Client: My target is a glycosyltransferase 2-like domain-containing protein from Gammaproteobacteria: MAVNDLVSIIMPSYNSEFTIPESIDSVIYQKYSDWELIIVDDRSTDNTWQVIQKYADKYENIHAYQNKKNLGAGASRNFAIEKARGRFIAFLDSDDLWTEDKLAEQIPFMLENNYSLTYTHYSRFNSEEELSVVTAPEYTTYKKLMYSNVIGCLTAVYDTQALGKRYMPLIRKRQDMGLWLDILKDTPKAYCLPKPLAKYRMDSGMTANKFSVLSYQWKFYRDVVGLSLPRSLFTFSVYAVKGTMKHRTKRKS

My starting design is a 66-residue minibinder: MTLDEKIEEALRAFARSDDGYAAEHGEKARDRLRRFMKFVRAEKRFTPREKKIVLAGLEAGLELLE

A model of the two together, with the target as the first chain:
Amino acid sequence: MAVNDLVSIIMPSYNSEFTIPESIDSVIYQKYSDWELIIVDDRSTDNTWQVIQKYADKYENIHAYQNKKNLGAGASRNFAIEKARGRFIAFLDSDDLWTEDKLAEQIPFMLENNYSLTYTHYSRFNSEEELSVVTAPEYTTYKKLMYSNVIGCLTAVYDTQALGKRYMPLIRKRQDMGLWLDILKDTPKAYCLPKPLAKYRMDSGMTANKFSVLSYQWKFYRDVVGLSLPRSLFTFSVYAVKGTMKHRTKRKS
Amino acid sequence: MTLDEKIEEALRAFARSDDGYAAEHGEKARDRLRRFMKFVRAEKRFTPREKKIVLAGLEAGLELLE
């Protein structure tokens, strides 16, 4: 049963004992108060589950679940979406943050404009400081998104009143892109609120070679989107170039 | 192997090569894709017809970016 204007926040978690307290706190500190947080622990092997349980015991609108085995982030998100009671579905991983204004800005943006799927800019950060801002275009469409996934999962909110509940395809990678493409079949545009309202935690490890991950993009076009071979080759070559050229600006101080 | 499987394997094999570790700039991205196309031309597992199909499709997308 959807509650009018309630936001269900989807948080998958795996081995995030040191980051998840900050991520949960960023939800608790939201100026927008009409939210529930649904945390799905993917059978963590560290103290993550105990941390989650402490928050769920303290806050009536934080709901904790644990998978019976490690199922992956997509399955965990889909389980949380199934439990969601809110009109709006929002996404935040257990190592990322929101600014305190995120929901207070984004939800009215959706309501006032009757937008069904929105996203924002976001900043990157590490243990010492906030880093660059990742910008996104004012809007995107099914076709535009096919060439470049400009929607950061941690920034996205969709309206179940307009769209019904939608779920991520259970594929190795690009699960969020699959969800956005599904939604964009039924609404012509997704719109950006051009403010950095979320913060993405940077990995300290080496970046994987972009061509090594492009085999997953090939499978995505062929198996999930279902493009013909000629169309997949065309779209893939555009993606391979454009998908690595994202707009970035330094954080203004 | 199917053509799809050959393409997937070629992407992985190219990524492990020296050309796959080149610097990441927009101009470099197009050059790296053209280097992948050269890799495909040399790959013995593709038939001549498969090479023609793959290279023409990749070239069509690159030409859009001009």

What does the site look like?

Consultant: It is mostly helical and hydrophobic, with target Phe211, Trp218, Phe234, Phe236 and Val241 alongside polar Arg222 and Ser237. The binder meets it mainly through helices 1, 3 and 4. All structures and effects discussed here are computed predictions, not measurements.

Client: Does Ile7 to Tyr make the binder bind better?

Consultant: No, it is predicted to bind far worse. Ile7 on helix 1 rests against target Trp218, whereas the mutant cannot be placed reliably on the target. A larger ring with a polar tip may not fit there. Ile7 stays.

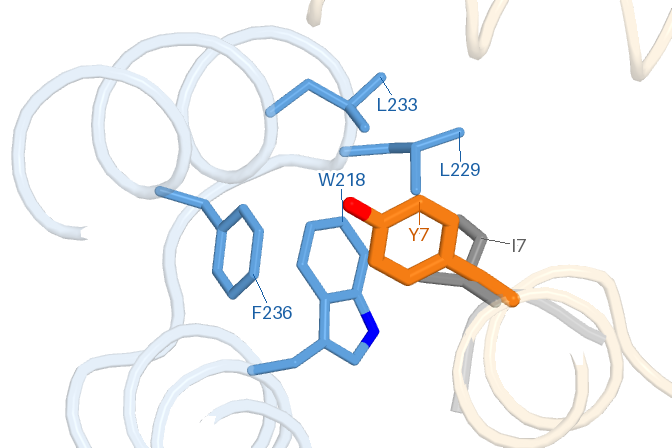
Ile7 to Tyr is overlaid on the parent's pose near target Trp218 and Leu233, with the old side chain gray, the new one orange and target residues blue. Here and below, any dashes link polar atoms that lie close in one sampled model; some don't hold up in repeat predictions, and the text doesn't count them.

Client: What is the impact of Arg32 to Met together with Leu65 to Tyr?

Consultant: Predicted binding strength decreases sharply. Arg32 on helix 3 lies against target Phe211, and Leu65 on helix 4 meets target Val238, Val241 and Lys242. No dependable pose emerges for the mutant, and neither substitution can be blamed separately. Both are dropped.

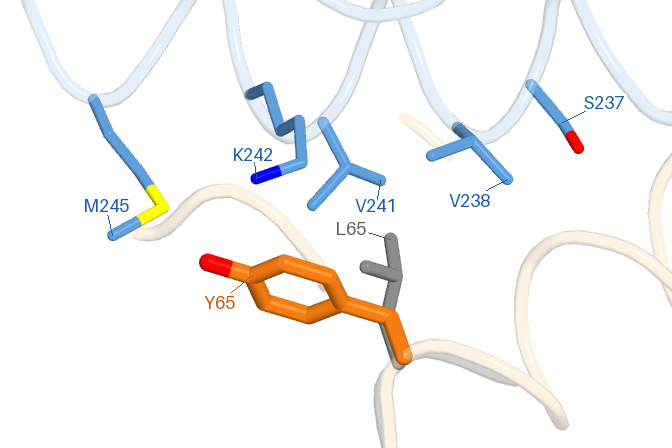
Leu65 to Tyr is shown with target Val238, Val241 and Lys242.

Client: Can I order Leu11 to Ile without worrying about losing binding?

Consultant: Going by the prediction, yes, binding should improve. This helix 1 position keeps target Phe211, Ser215 and Phe236 and adds Leu214. Isoleucine is the same size but branches nearer the backbone, which may suit this hydrophobic patch better. Ile11 enters the parent sequence, the best design so far.

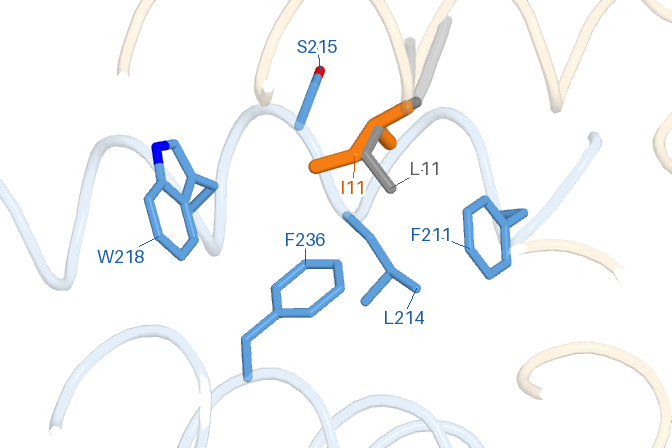
Leu11 to Ile is shown among target Phe211, Leu214, Ser215 and Phe236.

Client: Does Phe36 to Gln help or hurt?

Consultant: It is predicted to hurt badly. Phe36 on helix 3 sits against target Phe211, and with glutamine the binder's placement becomes uncertain. A polar amide is probably a poor replacement for contact between two aromatic rings. Phe36 remains.

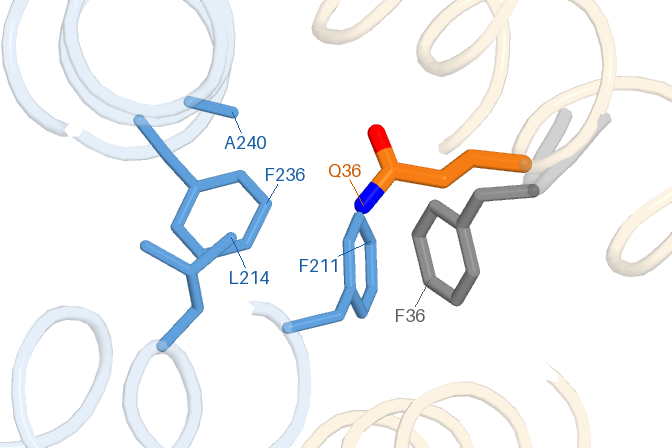
Phe36 to Gln is overlaid on the parent's pose beside target Phe211 and Phe236.

Client: How would you classify Leu33 to Lys plus Ala60 to Glu: enhancing, neutral or detrimental?

Consultant: Strongly detrimental to modelled affinity. In the parent sequence, Leu33 on helix 3 touches target Ser237 and Val241, while Ala60 on helix 4 touches target Phe234. The mutant has no trustworthy pose. Burying charge is a plausible cost, though either substitution could be responsible, and neither is kept.

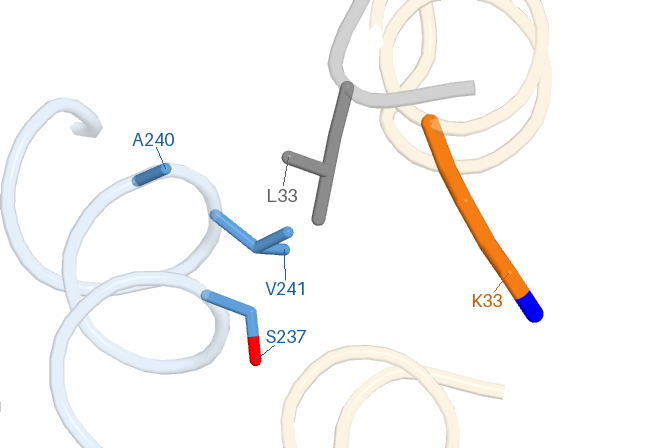
Leu33 to Lys is overlaid on the parent's pose near target Ser237, Ala240 and Val241.

Client: Is the Arg30 to Glu mutant predicted to bind more strongly?

Consultant: Yes, stronger binding is predicted. This helix 3 position touches target Val241 before and after the charge reversal. Elsewhere, binder Arg32 gains a hydrogen bond to the backbone of target Asn209, and binder Asp4 now bonds to target Trp218 through its backbone. Glutamate may suit a site bearing several positive residues, but its own contacts do not explain the gain. Glu30 is carried forward.

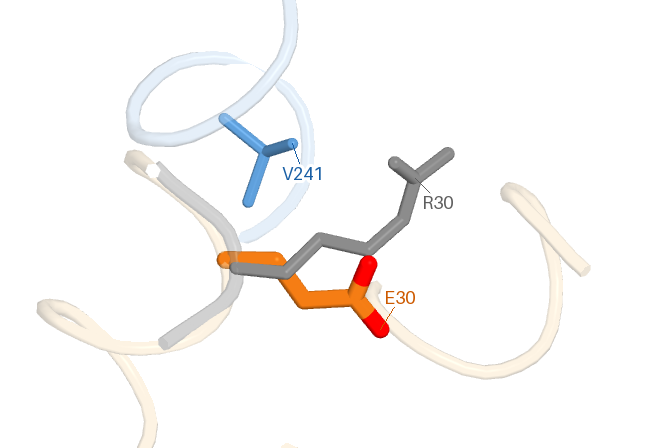
Arg30 to Glu is shown beside target Val241.

Client: Does Asp4 to Ser improve binding?

Consultant: No, it is expected to bind worse. Asp4 on helix 1 forms a salt bridge with target Arg222. Serine keeps the backbone hydrogen bond to target Trp218 and adds hydrogen bonds to both residues, but these apparently cannot replace the charge pair. Asp4 stays.

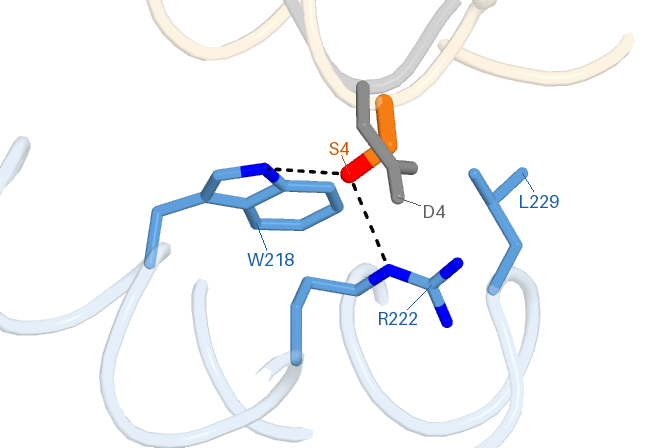
Asp4 to Ser is shown with target Trp218 and Arg222.

Client: What does Gly57 to Thr do to binding strength?

Consultant: Computed binding strength falls steeply. Gly57 on helix 4 only grazes the target, while threonine presses against target Leu233 and Phe234. Binder Ile7 and Val54 also reach Leu233, but binder Leu33 loses target Ala240, binder Leu58 loses target Phe236, and binder Asp4 loses its backbone bond to target Trp218. The added bulk may shift how the helices sit. Gly57 is retained.

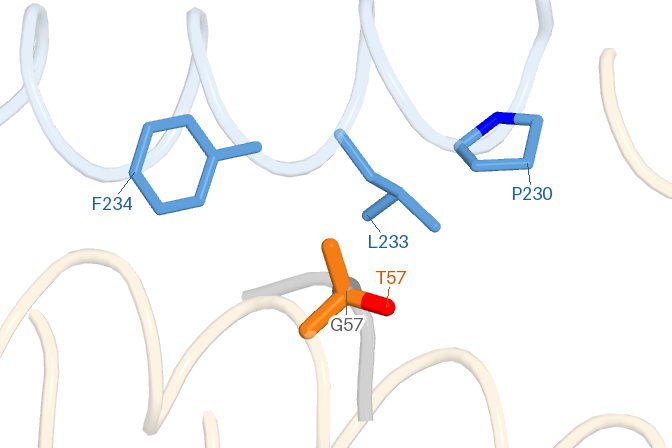
Gly57 to Thr is shown near target Pro230, Leu233 and Phe234.

Client: Could I order Phe14 to Tyr with Leu58 to Val and expect to keep binding?

Consultant: No, predicted binding drops a long way. Either ring at position 14 on helix 1 contacts target Phe211. On helix 4, Leu58 nestles against target Leu233, Phe236 and Ser237, with a backbone hydrogen bond to Ser237, whereas valine merely brushes Leu233 and Ser237. Binder Arg32 also loses its bond to target Asn209. Valine's shorter reach is a reasonable suspect, but the tyrosine may contribute. Neither is adopted.

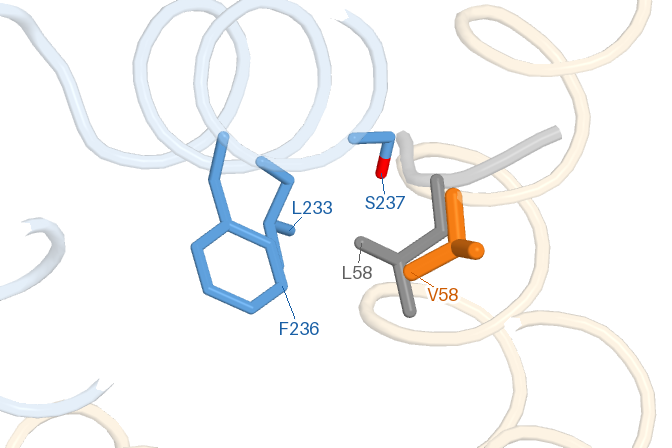
Leu58 to Val is shown with target Leu233, Phe236 and Ser237.

Client: Does Arg12 to Asp combined with Arg32 to Thr help or hurt?

Consultant: It hurts greatly in the prediction. On helix 1, Arg12 leans on target Ser215, and aspartate hydrogen bonds to it instead. Thr32 keeps target Phe211 but lacks arginine's bond to the target Asn209 backbone. Among other shifts, binder Ala15 gains a backbone bond to Asn209, while binder Ile11 and Leu33 lose target Trp218 and Ala240 respectively. Lost packing may outweigh the new bonds, though the two substitutions cannot be separated. Both arginines stay.

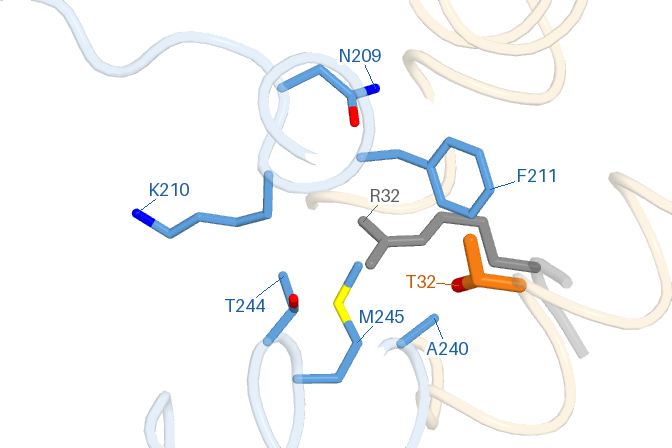
Arg32 to Thr is shown near target Asn209, Lys210 and Phe211.

Client: Is Leu58 to Arg enhancing, neutral or detrimental?

Consultant: Severely detrimental, as modelled. Leucine's contacts with target Leu233, Phe236 and Ser237 give way to an uncertain binding arrangement. A long, charged side chain probably fits poorly in this largely nonpolar spot. Leu58 remains.

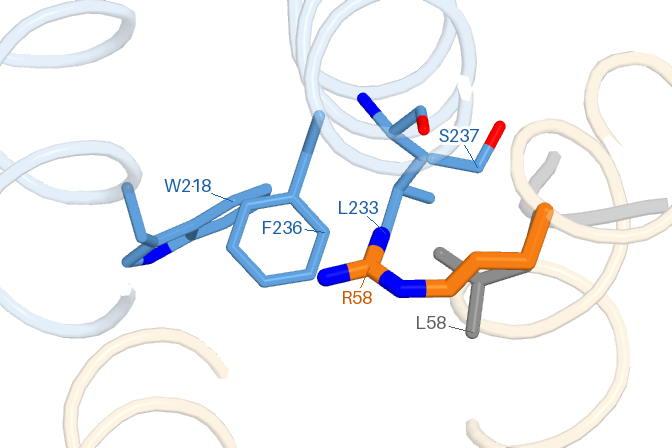
Leu58 to Arg is overlaid on the parent's pose among target Leu233, Phe236 and Ser237.

Client: Is Gly61 to Met predicted to bind more strongly?

Consultant: No, it is predicted to bind much more weakly. Gly61 on helix 4 makes only glancing contact with target Phe234, Ser237 and Val238, and the mutant finds no convincing pose. Having no side chain may be what lets the helix approach closely. Gly61 stays.

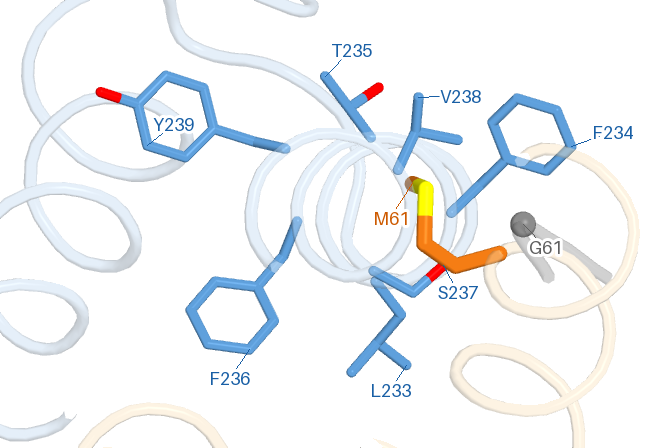
Gly61 to Met is overlaid on the parent's pose near target Phe234, Ser237 and Val238.

Client: Does Leu64 to Glu make it bind better?

Consultant: No, predicted binding stays about the same. Both side chains touch target Phe234 from near the end of helix 4, and binder Leu62 gains a backbone hydrogen bond to target Ser237. Glutamate may pack with its carbon atoms while leaving its charge in water. The parent sequence is unchanged.

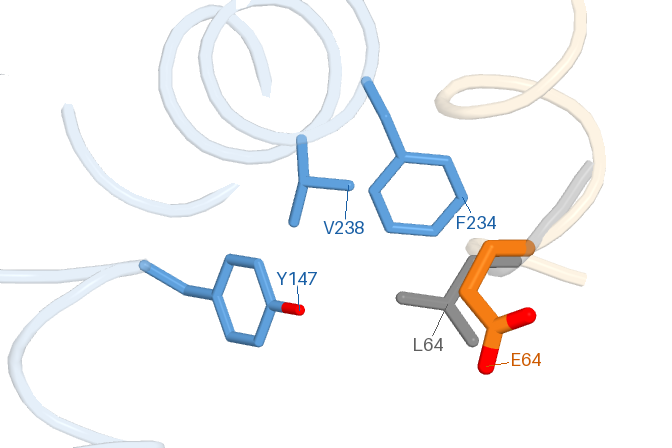
Leu64 to Glu is shown with target Tyr147, Phe234 and Val238.

Client: How does Ile11 to Val affect binding strength?

Consultant: Expected binding strength decreases greatly. In the current parent sequence, Ile11 contacts target Phe211, Leu214, Ser215, Trp218 and Phe236. Valine, one carbon smaller, loses the last two, and binder Leu33 loses target Ala240. Since valine branches like isoleucine, this position seems to need reach as well as shape. Ile11 is kept.

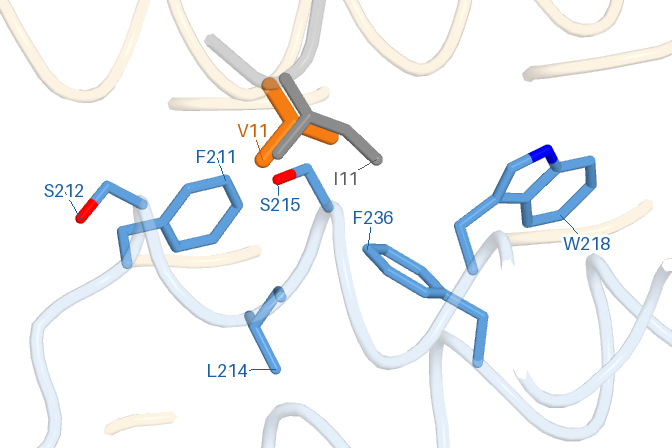
Ile11 to Val is shown among target Phe211, Leu214, Trp218 and Phe236.

Client: Can I order Asp19 to Glu with Leu64 to Tyr without losing binding?

Consultant: Yes, binding is predicted to improve. Asp19, in a binder loop, skims target Lys210, while Glu19 has no lasting target contact. Tyr64 keeps target Phe234 and adds Tyr147 and Val238, although binder Leu3 loses target Leu229. The ring's broader coverage is a plausible explanation, but neither substitution is assessed alone. Both are carried forward.

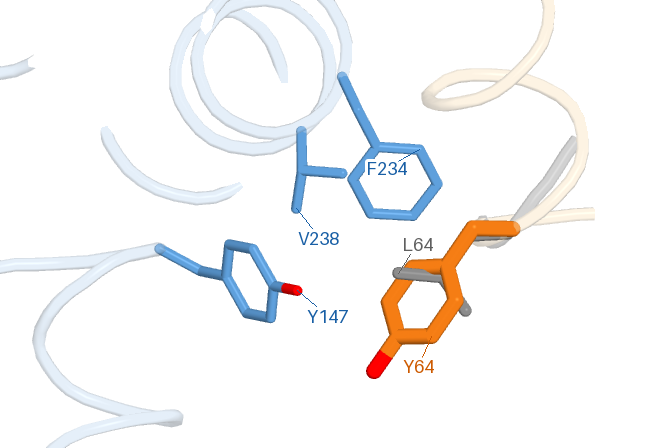
Leu64 to Tyr is shown with target Tyr147, Phe234 and Val238.

Client: Which design comes out best overall?

Consultant: The one combining Leu11 to Ile, Asp19 to Glu, Arg30 to Glu and Leu64 to Tyr. Its interface is confidently modelled, and it is predicted to bind far better than the start: MTLDEKIEEAIRAFARSDEGYAAEHGEKAEDRLRRFMKFVRAEKRFTPREKKIVLAGLEAGLEYLE

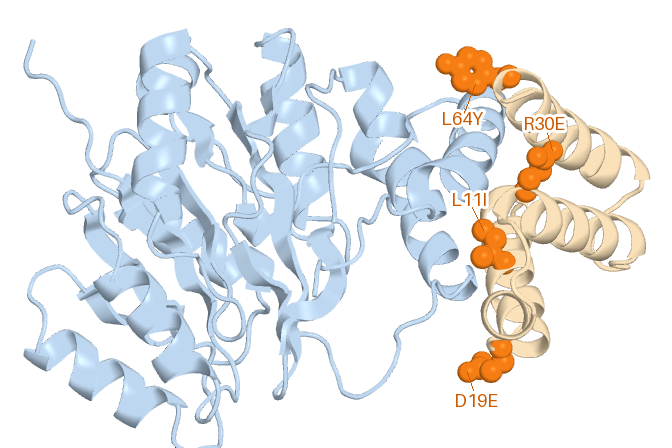
The final complex shows the target in pale blue and the binder in pale orange, with side chains that differ from the start as orange spheres.

Client: So what does this target want from a binder?

Consultant: The predictions favor a closely fitted hydrophobic face. On helix 1, that means Ile7 against target Trp218, and isoleucine over leucine or valine at position 11. On helix 3, it means aromatic Phe36 against target Phe211. On helix 4, it means Leu58 reaching target Leu233 and Phe236, with glycine at 57 and 61. Binder Phe14, Arg32, Leu33, Ala60 and Leu65 also line the interface, though the evidence for keeping them comes only from paired substitutions.

Charge is favored in particular places: Asp4 opposite target Arg222, and glutamate over arginine at binder position 30. Position 64 tolerates glutamate, while the best design has tyrosine there. The predictions argue against adding bulk at 7, 57 or 61, shortening 11, removing the charge at 4, or putting polar or charged groups at 36 or 58.